Substitutions in a minibinder against a rubrerythrin-domain protein

The target is the rubrerythrin diiron-binding domain-containing protein from Sulfurovum sp.

Target sequence: MKKEFPNITLTQEAQDALTLFLFEESYKEYELIMVYNYSKANSNNAFLNRIFQILVDESFFHLRSFGQMMAQMGILGVPRSLMEEIYKFDNLEQFLKDGIQEEIGAKEECKRLADAVSSSSEHFASFFNFINNQENYHIALMEEALEHITKN

Starting binder, our first baseline: MKKKITWEDLDKRQRAMQLIQALLDIIDSDDDDNFGPVLDLLLFLMDSSDDDDLKELLKDFLKYFYELYR

Backbone model:
Amino acid sequence: MKKEFPNITLTQEAQDALTLFLFEESYKEYELIMVYNYSKANSNNAFLNRIFQILVDESFFHLRSFGQMMAQMGILGVPRSLMEEIYKFDNLEQFLKDGIQEEIGAKEECKRLADAVSSSSEHFASFFNFINNQENYHIALMEEALEHITKN
Amino acid sequence: MKKKITWEDLDKRQRAMQLIQALLDIIDSDDDDNFGPVLDLLLFLMDSSDDDDLKELLKDFLKYFYELYR
């Protein structure tokens, strides 16, 4: 069985754009993991906590996958650690609203990247299409969580 | 109209993602004994689901997975 990504040949411009995306999205996925895992630990709402757990688990999947791509491209960086004030947020409603917009942006960029690499690597294109699909569900989950928080 | 997310939707999603992760872990560990059974469970989940969004997710994953094996 093949256990690694196949070799890819990309223009330097495409490789630079992909590298920048992978670094920036890794920071966002790490932030999501920390905030929602903390929110789950401080909530008694079982349904909301299940939503947060799915978001955390799927964001960790993204982070694992992005790290594997960076390694295959020979990139030797790791995302910076988050500042502790991320754990001190006091407005989960606003964090969810901002998160929805961030997921929409990531979804659009995944589609753009899939299209950009499709003639060079079906492997990467298929991956970004899969991630783009996951982002749709994450938006739906965040919208559902937002409804749970704003209903009295 | 906004789709209402139920406990069953969450359970199916988590099971699908668990199977996806298991397949990738099987590849990483070269675990040939579990490949067939886990793939069969994923295909069964995809075929039996009435959730079109879940079916599309699994179809996209299988396309990625197939390219990984080429």

All the structures and binding outcomes here come from prediction rather than measurement.

Design 1. We begin with R13Q in the binder's first helix, where arginine forms a salt bridge with target E58 and lies against target Y137. This substitution is predicted to impair binding. Glutamine hydrogen-bonds to E58 and touches target I54 but leaves Y137, and binder K4 loses its salt bridge to target E144. A shorter, neutral side chain probably replaces only part of what arginine does.

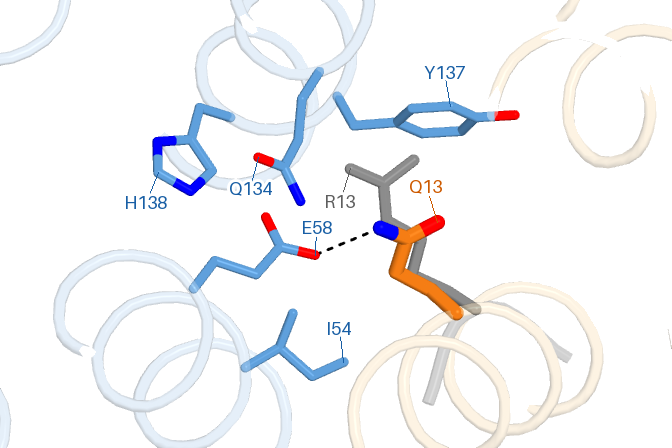
R13Q near target I54, E58 and Y137, with the old side chain in gray, the new one in orange and target residues in blue. In every panel, a dashed line is a polar contact in that particular model; the text goes by what most predictions agree on, which may be fewer bonds.

Design 2. R13W exchanges the same arginine for a large aromatic ring. In predicted binding, this variant is essentially unchanged, so arginine stays. Tryptophan rests against target I54 and Y137, and that packing may make up for the missing salt bridge.

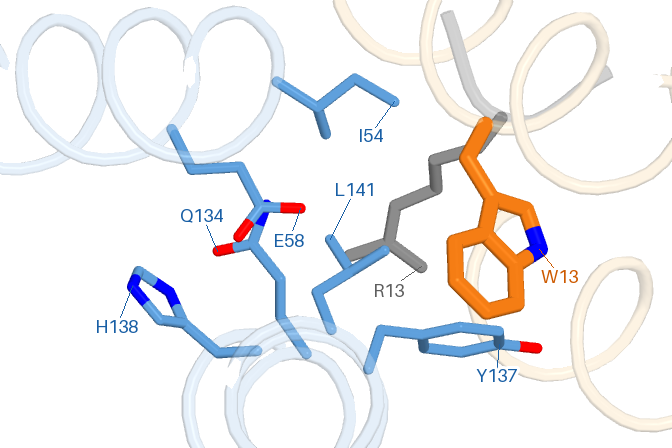
R13W beside target I54, E58 and Y137.

Design 3. L57M is in the third helix, where leucine contacts target F130, N133 and Q134. The binder is expected to bind about as before, and the baseline stands. Methionine meets the same three residues, so it appears to add little in this setting.

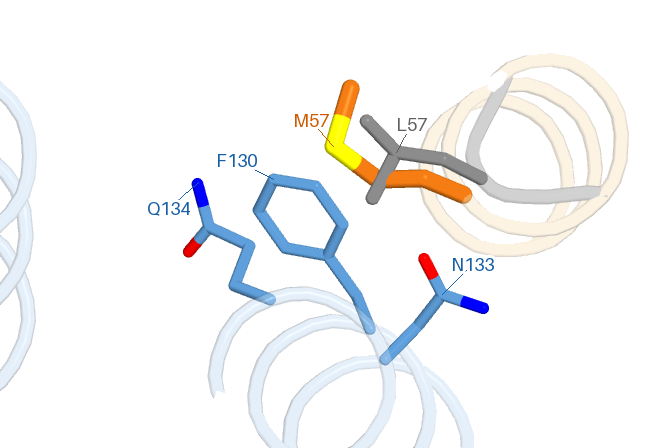
L57M with target F130, N133 and Q134.

Design 4. D11A+Y64R changes a first-helix aspartate paired with target R50 and a third-helix tyrosine lying on target H123, S126 and F127. The prediction is a far worse binder. The complex has no reliable modelled arrangement, so we cannot read new contacts. Losing either the salt bridge or the aromatic packing could be responsible.

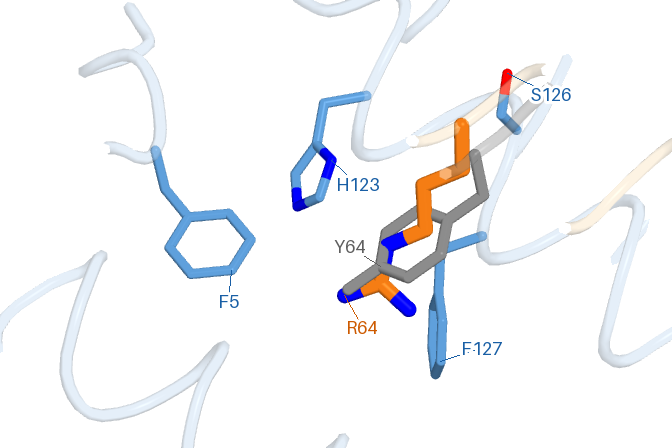
Y64R with target H123, S126 and F127.

Design 5. T6M+Y64H alters a loop threonine that grazes target F47, along with that same tyrosine. Together, the substitutions impair predicted binding. Methionine remains at the margin, while histidine keeps only target S126. The smaller, more polar ring is the likelier cause, although neither change is tested alone.

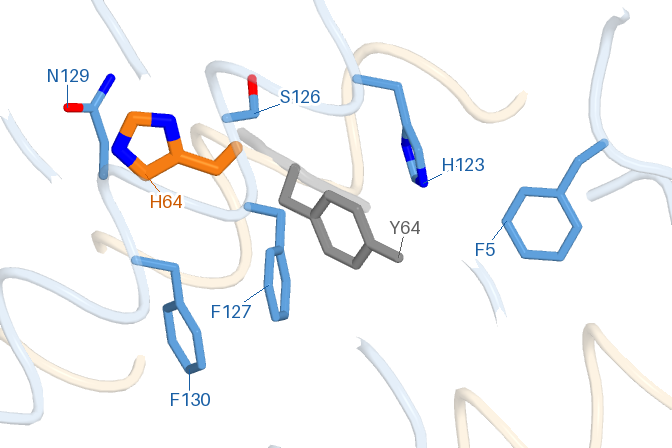
Y64H near target H123, S126 and F127.

Design 6. Next is Q14L+D60S. In the first helix, Q14 hydrogen-bonds to target R50 and touches target I54; in the third, D60 touches target F130 and hydrogen-bonds to target N133. Predicted binding is improved, and this becomes the baseline. Leucine sits against target Q53 and I54, and serine keeps F130. Binder R13 also gains target I54 and binder D53 gains target Y137, while binder L57 loses N133. Nonpolar packing around I54 may outweigh the lost hydrogen bonds, but the credit belongs to the pair.

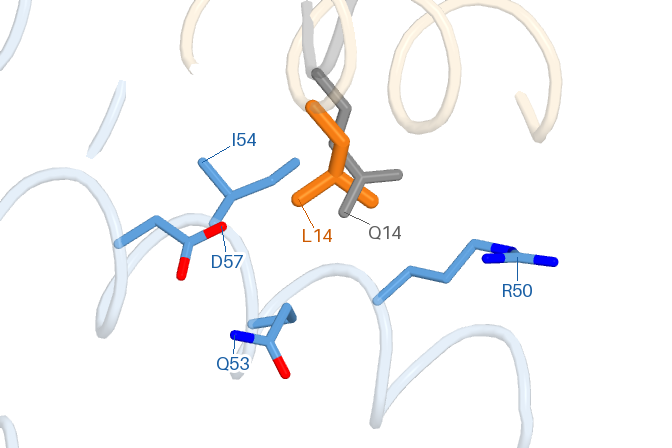
Q14L among target R50, Q53 and I54.

Design 7. L57Y+Y64V enlarges the leucine on target F130 and Q134 and shrinks the tyrosine on target H123, S126 and F127. The binder is now expected to bind less readily. Y57 keeps leucine's partners, while V64 keeps F127 and trades the others for F130. Contacts shift elsewhere too, with binder D53 leaving target Y137. The redistributed bulk may seat the helices less well.

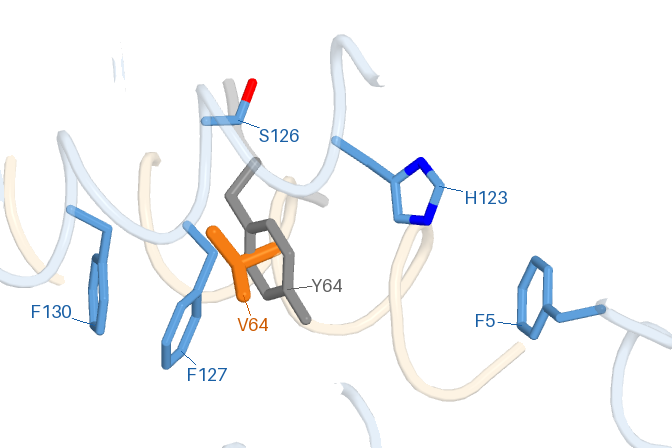
Y64V with target H123, S126, F127 and F130.

Design 8. We return to L57M, now with serine at binder position 60 and with leucine touching only target F130 and Q134. The prediction is a better binder, and we carry it forward as the baseline. Methionine recovers target N133, and binder S60 gains a hydrogen bond to the backbone of F130. A substitution that was neutral in design 3 may help here because there is now a missing contact to restore.

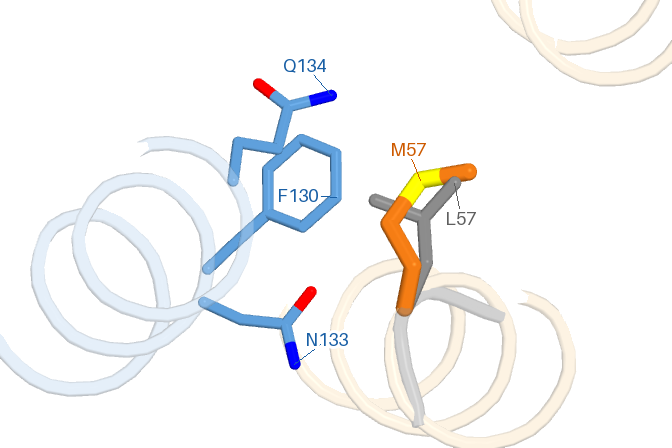
L57M beside target F130, N133 and Q134.

Design 9. I5V+D30N+S60D+E67D changes two loop residues: I5, on target A140, L141 and E144, and D30, which skims target M1. In the third helix, S60 bonds to target F130, and E67 lies against target H123 and the like-charged E122. The set greatly impairs predicted binding. Valine loses A140, N30 stays marginal, D60 swaps the backbone bond for one to target N133, and D67 makes a backbone hydrogen bond with target K3 instead. Lost packing at positions 5 and 67 may both contribute.

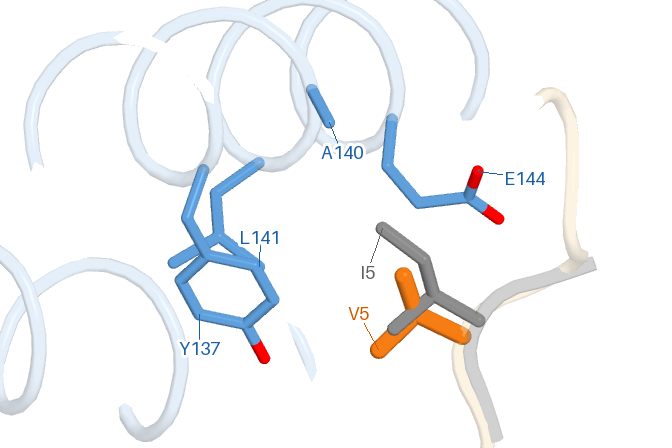
I5V facing target A140, L141 and E144.

Design 10. I5W puts a much larger residue on that patch of target A140, L141 and E144. Computed binding is impaired. Tryptophan keeps those partners and adds target Y137, but binder L10 loses target I51, and binder I27 and Y69 lose target M1. The ring may gain its local contact by displacing the rest of the binder.

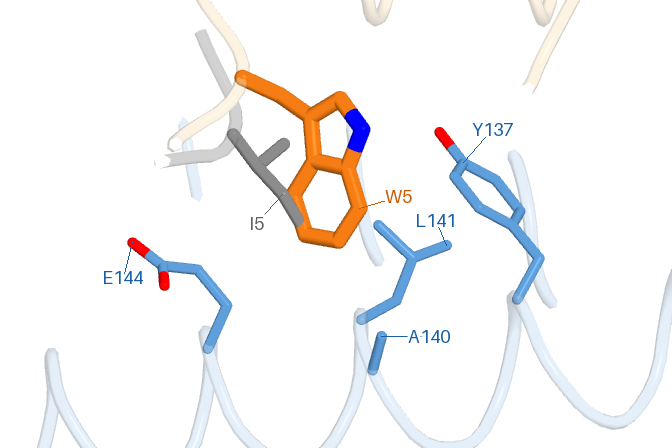
I5W with target Y137, A140, L141 and E144.

Design 11. D28Y+K63A replaces a first-helix aspartate paired with target R64 and a third-helix lysine resting on target S126. The modelled binder engages the target about as before, so neither is kept. Tyrosine finds target K2, and alanine hardly reaches S126. The original contacts seem dispensable, unless the new ones compensate for them.

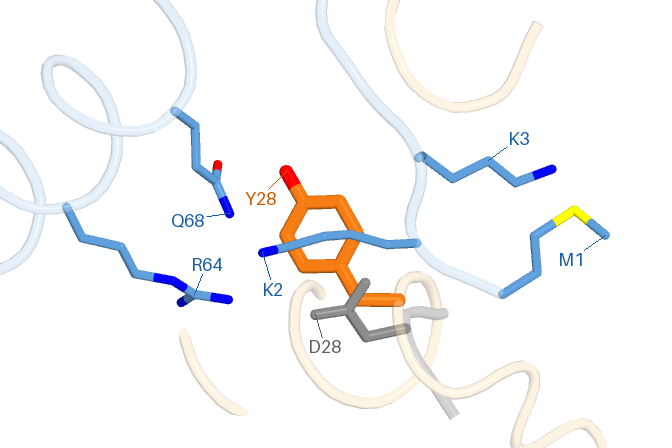
D28Y near target K2 and R64.

Design 12. In L10F+I27L+K63R+R70F, first-helix L10 nestles among target F47, R50, I51 and I54. Binder I27 touches target M1, K63 touches target S126, and the terminal R70 has no lasting partner. We get a far worse binder by prediction. F10 keeps the same neighbours, L27 moves to target K2, R63 makes only glancing contact, and F70 forms a backbone hydrogen bond with target K3. Binder I5 loses target A140, but the contacts do not clearly explain so large a drop.

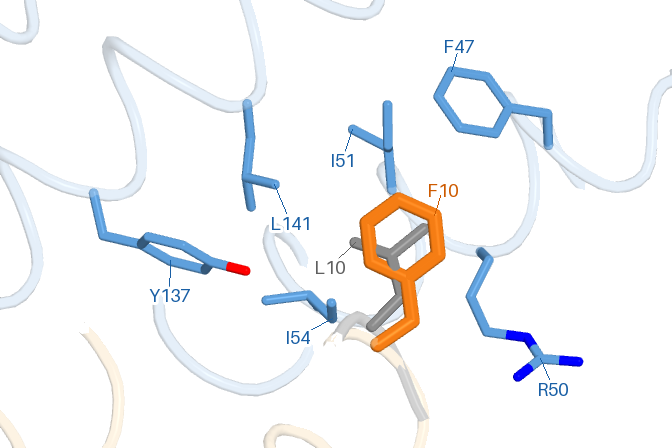
L10F among target F47, R50, I51 and I54.

Design 13. L24M changes a first-helix leucine that leans on target F61. It has no appreciable effect on predicted binding, and leucine stays. Methionine holds the same contact, and binder I20 also reaches that ring. The position seems tolerant of different nonpolar shapes.

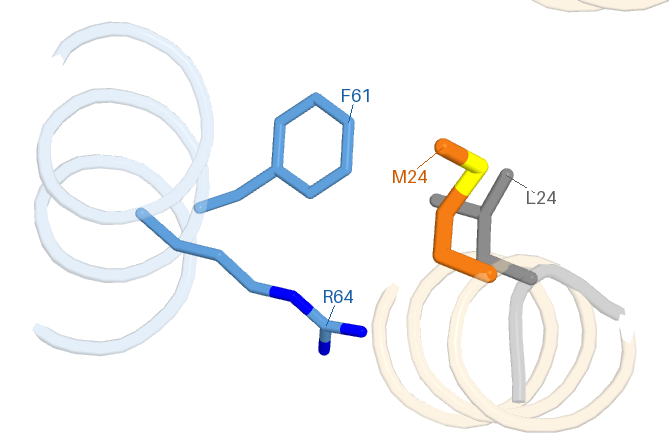
L24M beside target F61 and R64.

Design 14. W7D+M17T+M57T+Y64V shortens four side chains. In the first helix, W7 covers target A46, F47 and R50, and M17 covers target E58 and F61; in the third, M57 and Y64 together span target residues from H123 to Q134. Predicted binding is severely impaired. D7 forms a salt bridge with R50, T17 keeps only E58, T57 has no stable partner, and V64 touches target F61, F127 and F130. A new charge pair probably cannot repay so much lost nonpolar surface.

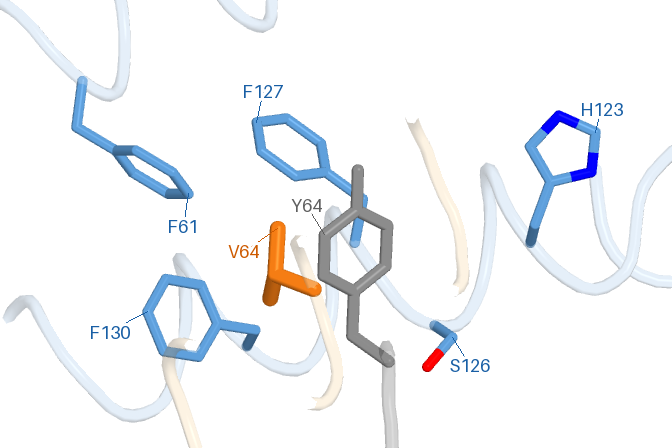
Y64V near target F61, F127 and F130.

Design 15. L10I+F61M changes the leucine among target F47, R50, I51 and I54, and the binder's own F61, which meets target F130 from the third helix. The binder is expected to bind far less readily. Its placement is too uncertain to assign contacts. Both replacements are hydrophobic, which suggests that shape matters at one or both sites.

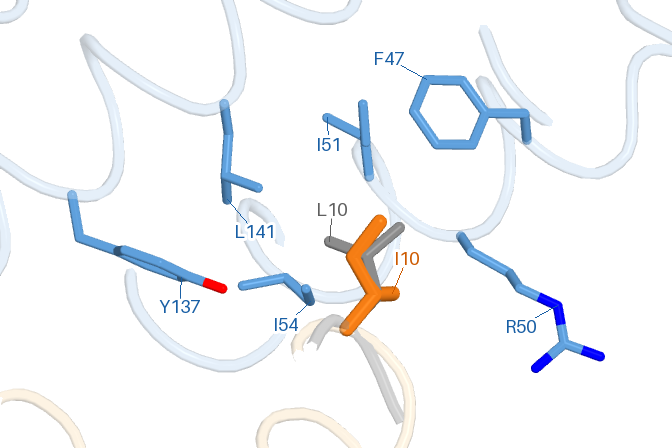
L10I with target F47, R50, I51 and I54.

Design 16. M57Y replaces just the methionine on target F130, N133 and Q134. The computed verdict is a far worse binder. Tyrosine hydrogen-bonds to target E58 and Q134 but gives up N133, and binder D53 leaves target Y137, as in design 7. A rigid ring probably fits this space poorly, despite its added hydrogen bonds.

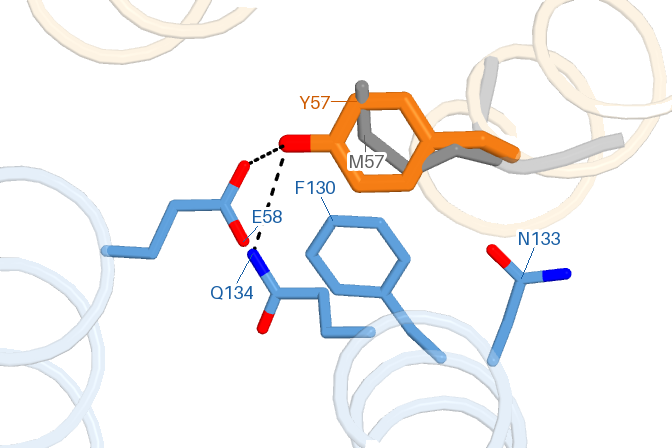
M57Y among target E58, F130, N133 and Q134.

Design 17. R13N+Y64S changes the arginine on target I54, E58 and Y137 and the tyrosine on target H123, S126, F127 and F130. The pair sharply impairs predicted binding. No trustworthy arrangement emerges, so we can only infer that these short polar side chains leave both patches poorly covered.

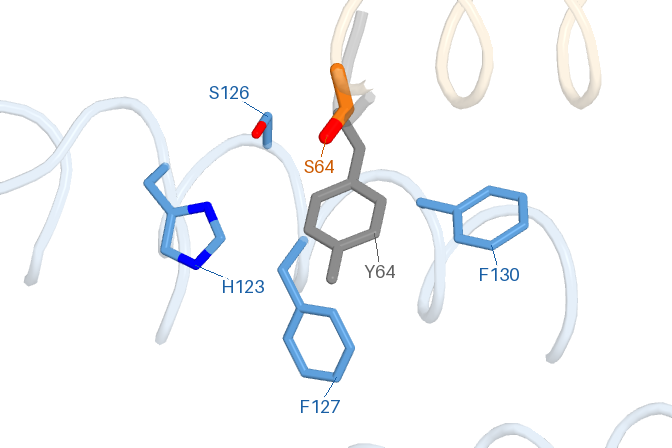
Y64S, laid onto the earlier design's pose, with target H123, S126, F127 and F130.

Design 18. L24A+D32T+S60L+E67L involves the leucine on target F61, a second-helix aspartate with no regular partner, the serine bonded to target F130, and the glutamate beside target E122 and H123. Predicted binding is improved, and all four enter the baseline. Alanine largely withdraws, while binder I20 and Q21 gain contact with target F61. T32 meets target M1, L60 spreads over target N129, F130 and N133, and L67 keeps E122 and H123. Broader packing and relief of charge repulsion are plausible reasons, though none of the four is isolated.

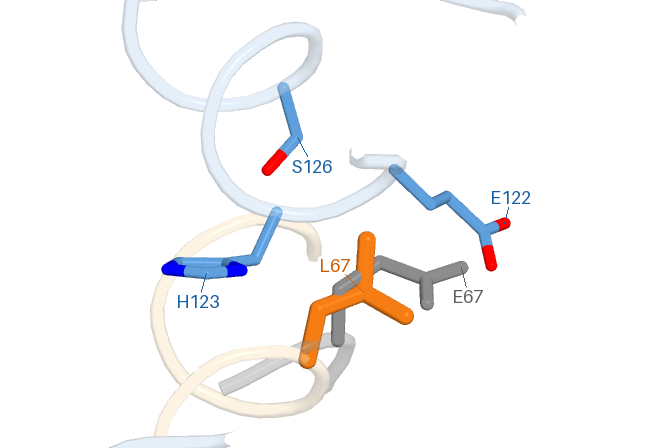
E67L beside target E122, H123 and S126.

Design 19. In W7I+R13Y+F61Y+R70Q, W7 starts on target A46, F47 and R50, and R13 on target I54, E58 and Y137. Binder F61 touches target F61 and F130, and R70 now pairs with target E122. The variant is predicted to bind far less readily. I7 loses A46, Y13 loses Y137, and both salt bridges go, while binder I5 leaves target A140 and L141. New hydrogen bonds from Y13 to target E58 and from Y61 to target Q134 apparently fail to compensate.

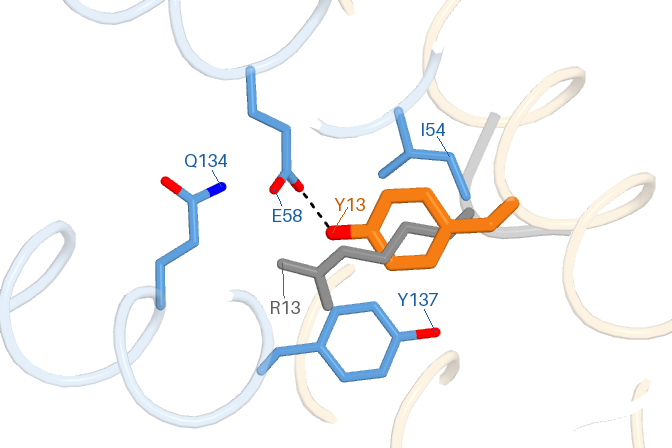
R13Y with target I54, E58 and Y137.

The best overall is design 18, which carries Q14L+L24A+D32T+L57M+D60L+E67L relative to the start. It is predicted to bind far better than the starting binder, and its interface is modelled with confidence.

Final sequence: MKKKITWEDLDKRLRAMQLIQALADIIDSDDTDNFGPVLDLLLFLMDSSDDDDLKEMLKLFLKYFYLLYR

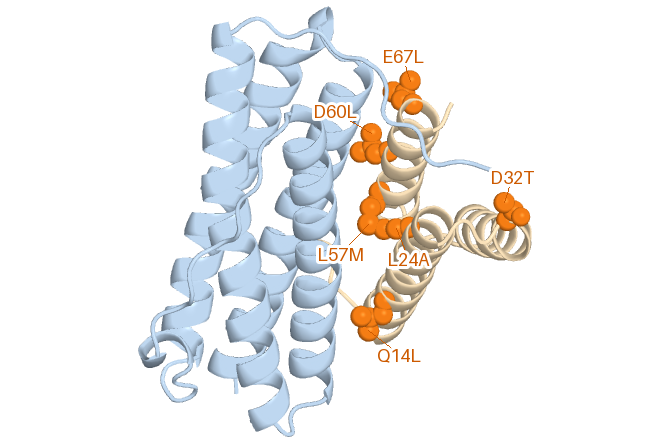
The final complex, with the target in pale blue, the binder in pale orange and side chains that differ from the start as orange spheres.

So what does this target want? Along the binder's first helix, the predictions favor nonpolar cover for target F47, I51 and I54, supplied by W7, L10 and L14, with M17 and I20 against target F61. Position 13 favors a side chain that reaches target Y137: arginine, which also pairs with target E58, or tryptophan. In the preceding loop, isoleucine suits position 5 better than tryptophan does.

Along the third helix, the predictions favor flexible methionine at 57, leucine at 60 and phenylalanine at 61 around target F130, tyrosine at 64 over target S126 and F127, and an uncharged leucine at 67 beside target E122. Many preferences on both helices rest on combined substitutions, so they remain tentative. Binder positions 24, 28 and 63 look more forgiving.

The predictions argue against tyrosine at 57, short polar residues at 13, and giving up the tyrosine at 64. More broadly, they disfavor trading well-fitted packing for an extra hydrogen bond or salt bridge, and they support retrying a neutral substitution once its neighbours have changed.